Engineer: A tryptophan near the N terminus stands out among the loop residues of this site. The target is an ATPase AAA-type core domain-containing protein from Geminigeraceae, possibly a single domain of it.

Target sequence: MGWLTHVYEVEATMKGSREEVADAIREIIKSTKHYALMDNADSLFKRPGDKHDIKHAYLNSVVDPNALLVVGTCTSPLMKFVDDIAFTVISSGDGVTVKGLSVSRIGEGDMFKNKKNIETVLKLLSQKNEMYKASSKKVIRS

Starting three-helix minibinder: SIGTLYQYLLYKLYYQLRDELGFSEEEAQEKLNKFMDIVEDNEPETEEELRAIFEAYMKEVRQ

The two are predicted to dock like this:
Amino acid sequence: MGWLTHVYEVEATMKGSREEVADAIREIIKSTKHYALMDNADSLFKRPGDKHDIKHAYLNSVVDPNALLVVGTCTSPLMKFVDDIAFTVISSGDGVTVKGLSVSRIGEGDMFKNKKNIETVLKLLSQKNEMYKASSKKVIRS
Amino acid sequence: SIGTLYQYLLYKLYYQLRDELGFSEEEAQEKLNKFMDIVEDNEPETEEELRAIFEAYMKEVRQ
Repeated sequence: MGWLTHVYEVEATMKGSREEVADAIREIIKSTKHYALMDNADSLFKRPGDKHDIKHAYLNSVVDPNALLVVGTCTSPLMKFVDDIAFTVISSGDGVTVKGLSVSRIGEGDMFKNKKNIETVLKLLSQKNEMYKASSKKVIRS
Repeated sequence: SIGTLYQYLLYKLYYQLRDELGFSEEEAQEKLNKFMDIVEDNEPETEEELRAIFEAYMKEVRQ
């Protein structure tokens, strides 16, 4: 049951190079209302009260020399809840595997917000270039 | 607060979509997301404005 959780994680495959896809995701997060890029990964470890898995996504990407990491936030406009988001991009066959993770900093249920955070980015990515439309997508956590 | 009302209306909307209107989990999620998009686009500043958006959306969904 995904609407009463605080996390959403997917794995998707698509065409494109690792660098192009990571750059496109970075530009989407930078340019989309209520999203913001996180300047560096060290801020993930210094946030008070952080109980969620976003640090693990960062750690995994740092130990994999082929992974590129994009980290940011998405903030609810009225509730002011902040969700942390991370995308890792790794070369895979002819294209890339993208893993997306969104995690609430507080609260017990997210009313599908973490899913919406990730799927909005994936939708905008496919709109930016048809080749970035996911050829497969698998929900890992919800 | 307007944030507390918004959270309540999101729960209420999902319940009504699933139990009153009989939408599947996937359909209800999509409709909930659309409501969230409408609220984010309108940026209501008062509880009255937020309730008006909710009521208009429910009228549309019930058609």

Analyst: Every structure and outcome here comes from prediction rather than measurement.

Engineer: In binder helix 1, Y6 rests on target L78 and M79, and L10 grazes M79 and M111. In helix 2, L32 meets target M111 and F112. Is Y6K+L10E+L32K an improvement?

Analyst: No, it's a predicted step backward, with no reliable pose. Charged side chains probably suit this nonpolar surface poorly.

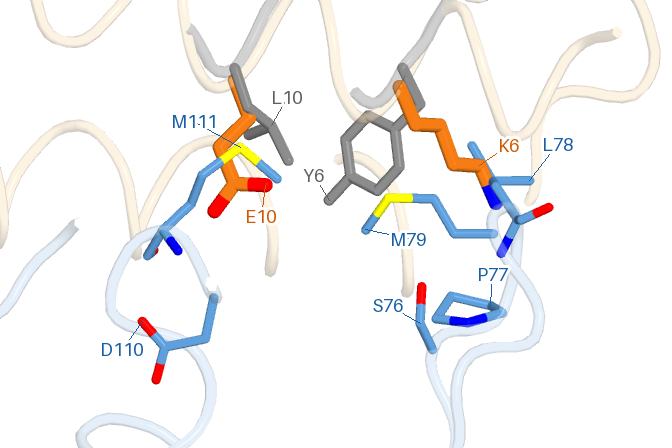
Y6K and L10E overlaid on the parent's pose near target L78, M79 and M111, with old side chains gray, new ones orange and target residues blue. Here and below, any dashes link polar atoms that lie close in one sampled model; the description keeps to bonds found in a majority of the models.

Engineer: Binder I2 and Y6 share target L78, N33 touches target K116, and E43 pairs with target K33. True or false: I2V+Y6F+N33V+E43R costs binding.

Analyst: True, predicted binding drops and placement is uncertain. Arginine may repel target K33, though its effect isn't isolated.

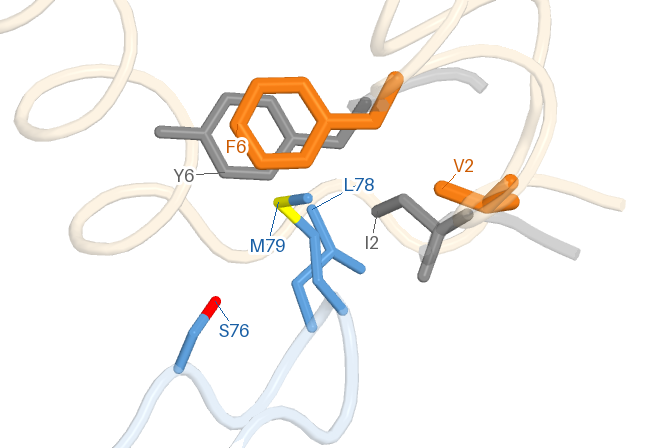
Y6F and I2V beside target L78 and M79.

Engineer: I2L+Y6S+Y11F+Y14I changes those same partners of target L78, plus two tyrosines against target W3. Does it weaken or strengthen binding?

Analyst: It weakens predicted binding, leaving no convincing pose. Losing the rings at 6 and 14 may remove useful packing.

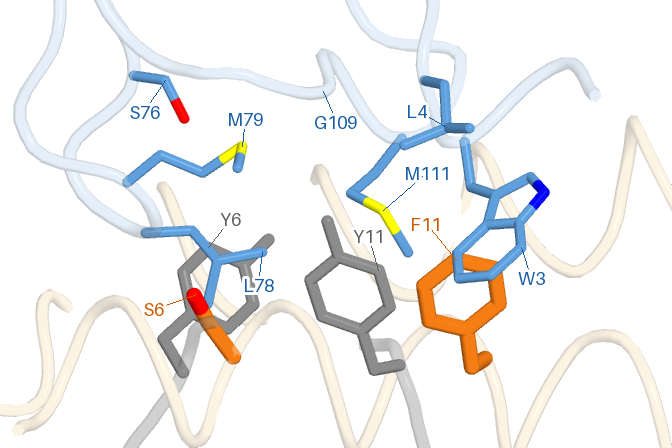
Y11F and Y6S near target W3, L78 and M79.

Engineer: Binder I2 touches target L78, Q29 hydrogen-bonds to K115, and E40 and E43 meet H34 and K33. Does I2V+Q29N+E40I+E43D improve on the parent?

Analyst: No, it's a modelled setback without a dependable pose. Shorter or nonpolar side chains may serve those polar partners less well.

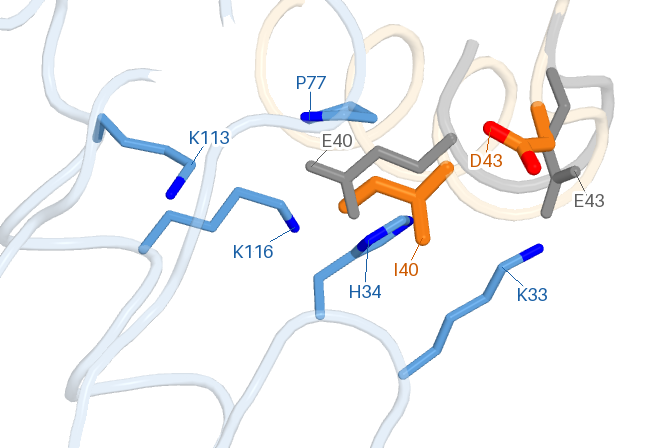
E40I and E43D near target K33 and H34.

Engineer: Y6F+N33H+M36K+E40A alters contacts with target L78, K116, M111 and H34, respectively. True or false: binding suffers.

Analyst: True in the prediction, and the docking is unclear. Lysine at 36 may sit badly between target M111 and positively charged K116.

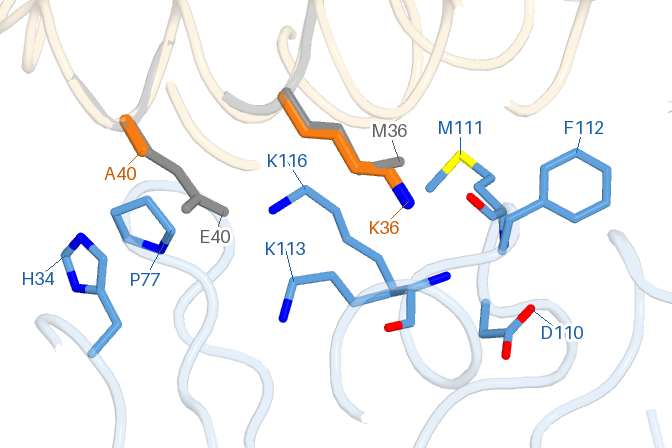
M36K and E40A overlaid on the parent's pose near target H34, M111 and K116.

Engineer: Binder N33 touches target K116 and D37 forms a salt bridge with it. Binder L50 meets target L78, which P44 only brushes. Does N33S+D37A+P44L+L50K weaken or strengthen binding?

Analyst: It's expected to weaken it, and no trustworthy pose emerges. Removing the acid and charging a nonpolar contact could both contribute.

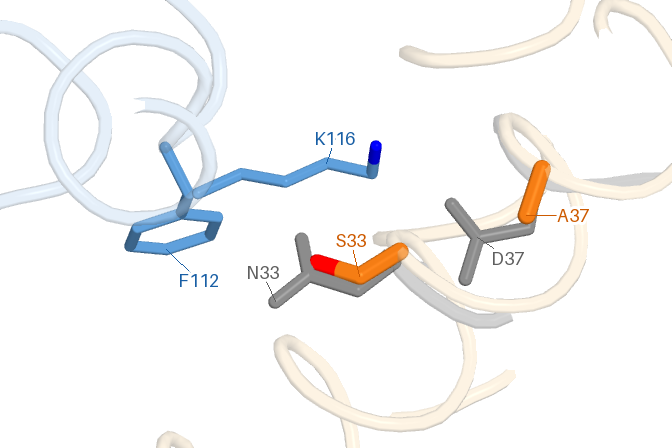
N33S and D37A overlaid on the parent's pose near target F112 and K116.

Engineer: Binder Q29 and L32 share target F112, while E40 and E43 face target H34 and K33. Is Q29E+L32F+E40D+E43D an improvement?

Analyst: Yes, a predicted improvement, and it becomes the parent. E29 forms a salt bridge with target K115, and F32 reaches target W3 alongside M111 and F112. D40 makes a backbone hydrogen bond with target K33, while D43 keeps the salt bridge. Charge pairing and fuller packing plausibly outweigh binder V39 and L50 leaving target L78.

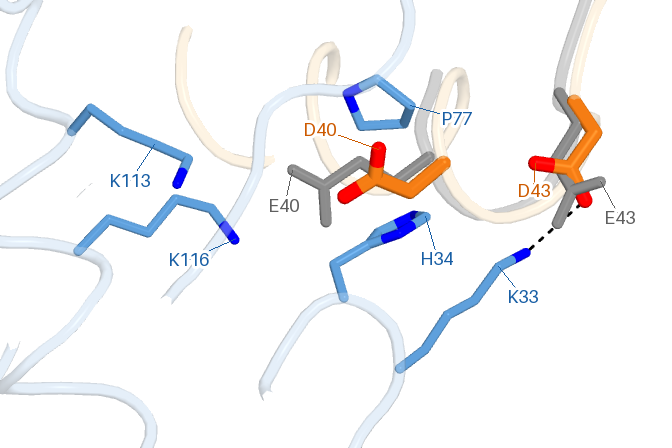
E40D and E43D near target K33, H34 and P77.

Engineer: Binder Q7 touches target M79, Y11 meets W3 and M111, and K12 has no steady partner. True or false: Q7F+Y11Q+K12S costs binding.

Analyst: False; predicted binding is about the same, so the parent stays. F7 spans target M79, F81 and M111, while Q11 keeps only W3. The packing gained and lost may cancel.

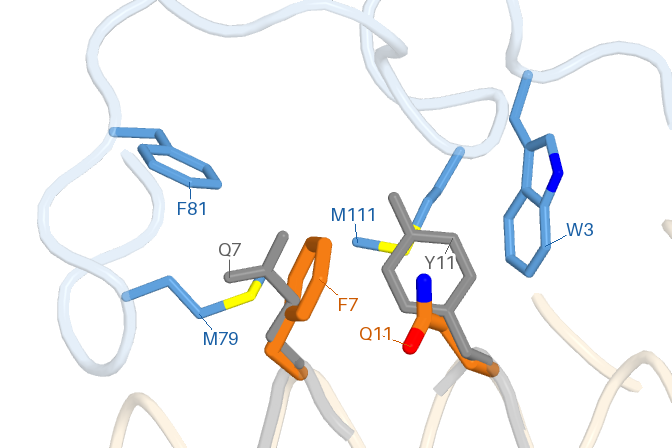
Q7F and Y11Q beside target W3, M79, F81 and M111.

Engineer: Q7F+Y11F+K12D+N33F changes those three again, plus N33 against target K116. Weaker or stronger?

Analyst: Stronger, as modelled, and this is the new parent. F7 covers target M79 and M111, F11 meets W3, and F33 lies across F112, K115 and K116. D12 has no steady contact. Broader nonpolar coverage may help, although some neighboring contacts disappear.

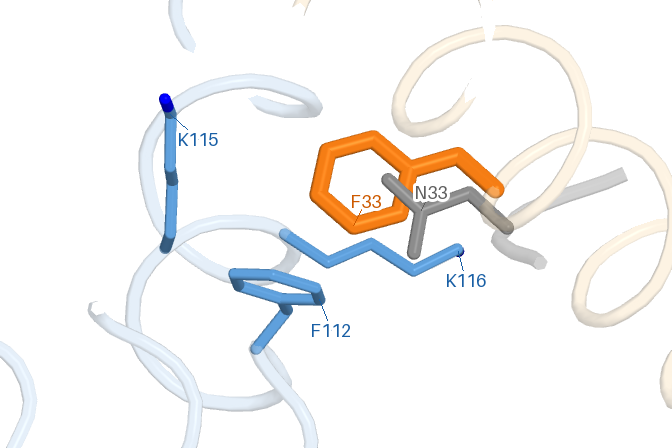
N33F beside target F112, K115 and K116.

Engineer: Binder Y14 lies against target W3 and F112, E29 pairs with K115, and D41 skims K33. Is Y14Q+E29R+D41E an improvement?

Analyst: No, it's a large predicted step backward, with no credible pose. The lost ring and a positive charge facing target K115 are likely causes.

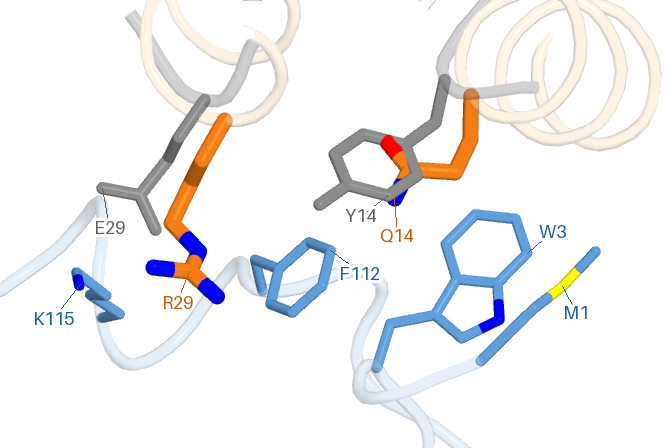
Y14Q and E29R near target W3, F112 and K115.

Engineer: Binder L10 grazes target W3, M79 and M111, and D40 engages K33 and H34. Binder F54 and K59, in helix 3, lack steady partners. True or false: L10Q+D40S+F54Y+K59A costs binding.

Analyst: True, computed binding falls. Yet Q10 touches target M111, and S40 hydrogen-bonds with K33 and H34, so the contacts don't readily explain it.

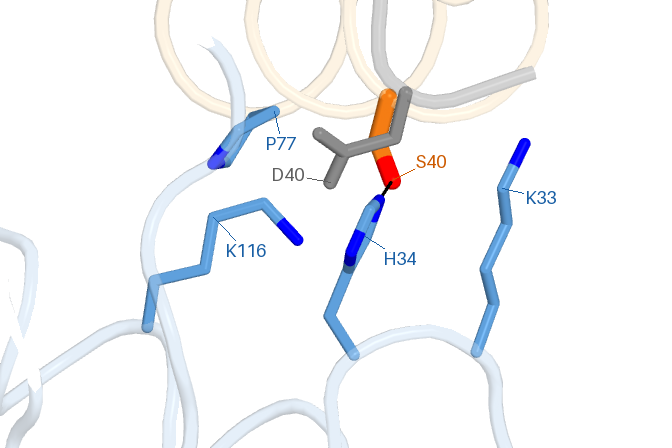
D40S near target K33 and H34.

Engineer: Binder F11 meets target W3, M36 meets K116, D40 engages K33 and H34, and E26 has no regular contact. Does F11V+E26D+M36V+D40E weaken or strengthen binding?

Analyst: It greatly weakens predicted binding. Both valines scarcely reach their partners. E40 adds target P77, but binder F33 leaves K115 and D43 loses its salt bridge. Valine's short reach and low helix propensity may both matter.

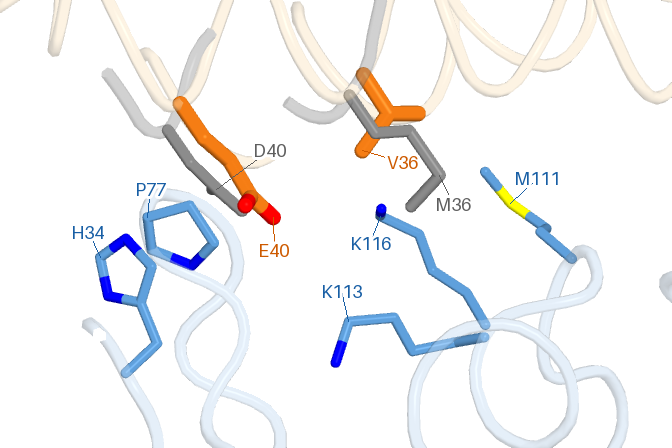
D40E and M36V near target H34, P77 and K116.

Engineer: Binder D40, D41 and D43 all contact target K33, D41 only faintly. Is D40L+D41W+D43G an improvement?

Analyst: No, it's predicted to be far worse, with no settled placement. Stripping the acids around that lysine probably removes favorable electrostatics.

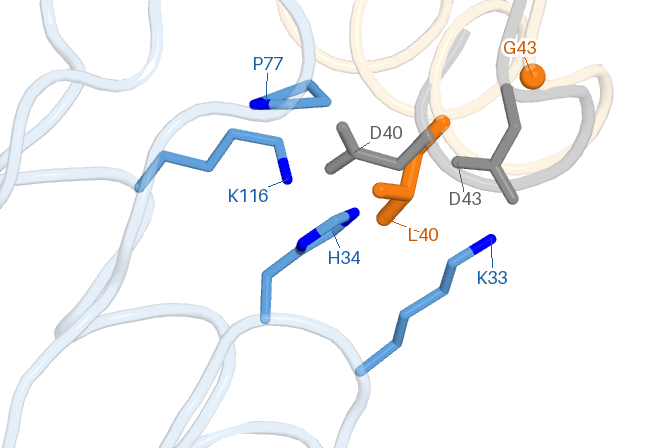
D40L and D43G near target K33 and H34.

Engineer: Binder F7 covers target M79 and M111, F33 spans F112, K115 and K116, and D40 meets K33 and H34. Binder Y57 lacks a steady partner. True or false: F7M+F33N+D40E+Y57H costs binding.

Analyst: True, some modelled binding is lost. M7 touches target M79 and F81 but not M111, and N33 keeps only K116. E40 gains a salt bridge to target K116, so the contacts identify no clear culprit.

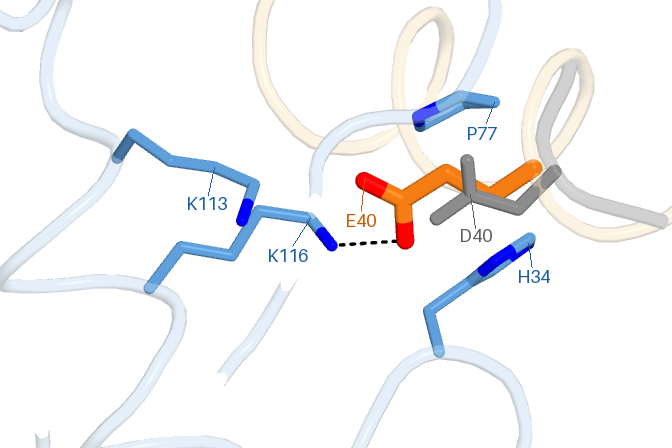
D40E near target H34, P77 and K116.

Engineer: Binder L10 brushes target M79 and M111, while E29 and F33 share target K115. Does L10F+E29I+F33M weaken or strengthen binding?

Analyst: It sharply weakens predicted binding. F10 settles against both methionines and M33 keeps its predecessor's partners, but I29 cannot form the salt bridge to target K115. That loss may dominate, despite a new bridge from binder D40 to K116.

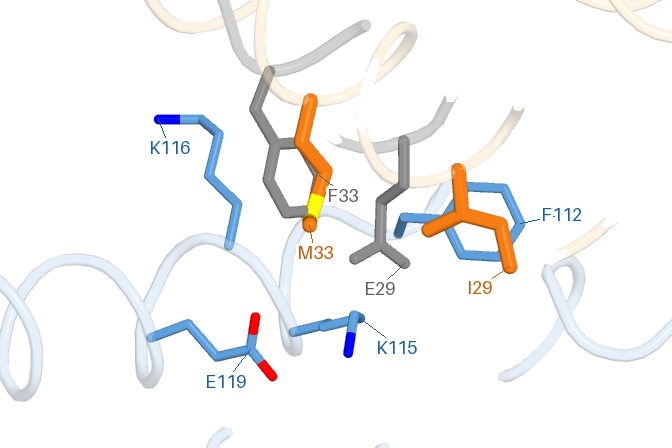
F33M and E29I beside target F112, K115 and K116.

Engineer: Binder Y6 rests on target L78 and M79, F11 on W3, and F33 on F112, K115 and K116. Is Y6F+F11Q+F33N an improvement?

Analyst: Yes, a predicted improvement, making it the parent. F6 and binder M36 reach target P77, and Q11 keeps W3. N33 makes only glancing contact, M36 leaves target K116, and D43 loses its salt bridge. A better fit around target P77 may compensate.

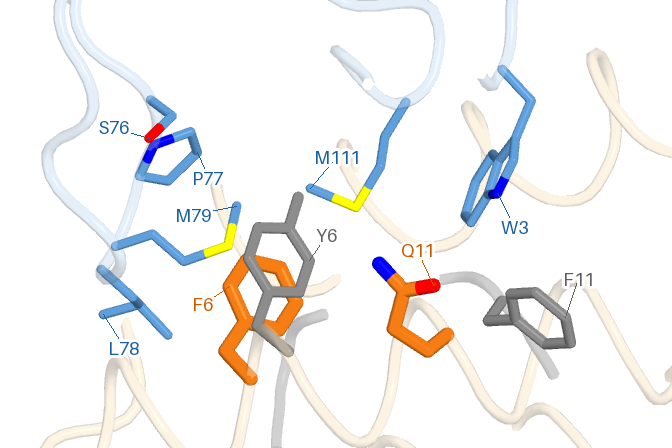
Y6F and F11Q near target W3, P77, L78 and M79.

Engineer: Binder F6 and F7 share target M79, F32 touches W3, M111 and F112, and N33 skims F112 and K116. True or false: F6Y+F7I+F32A+N33D costs binding.

Analyst: True, the predicted loss is large and the pose unresolved. Alanine at 32 probably leaves a gap in the nonpolar packing, though the other substitutions may contribute.

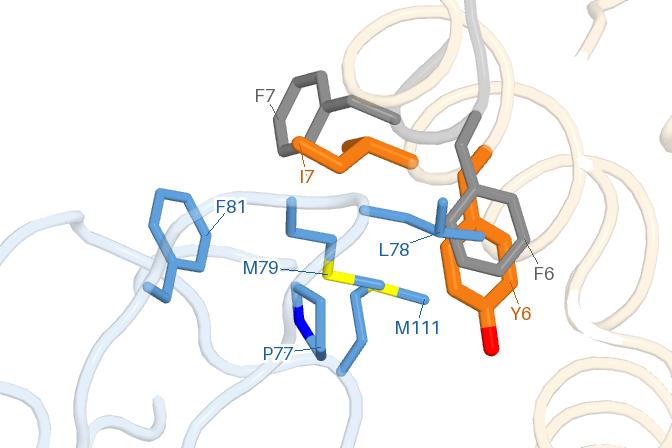
F7I and F6Y near target P77, M79, F81 and M111.

Engineer: Which design is best overall?

Analyst: The last parent, which carries Y6F+Q7F+Y11Q+K12D+Q29E+L32F+E40D+E43D relative to the start. It is predicted to bind far better, with a confidently modelled interface.

Its sequence: SIGTLFFYLLQDLYYQLRDELGFSEEEAEEKFNKFMDIVDDNDPETEEELRAIFEAYMKEVRQ

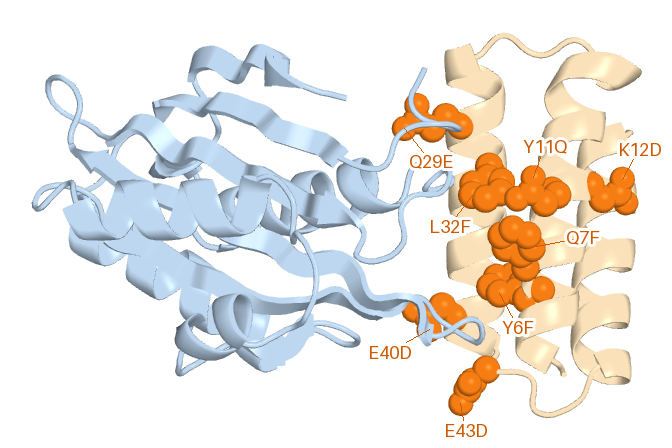
The final complex, with the target pale blue, the binder pale orange and side chains that differ from the start as orange spheres.

Engineer: What does this target want from a binder?

Analyst: The predictions favor an aromatic center. Binder F6 and F7 cover target P77, L78, M79, F81 and M111, while Y14 and F32 meet target W3 and F112. Nonpolar binder residues I2, L10, M36 and L50 fill in around them. Positions 11 and 33 need no ring, as the best design has amides there.

At the edges, they favor acids facing lysines: binder E29 with target K115, D37 with K116, and D40 with K33 and neighboring H34. They disfavor charges in the nonpolar center, small side chains at 32 or 36, and removing or reversing those acids. Since the substitutions always come in groups, each positional preference remains an inference.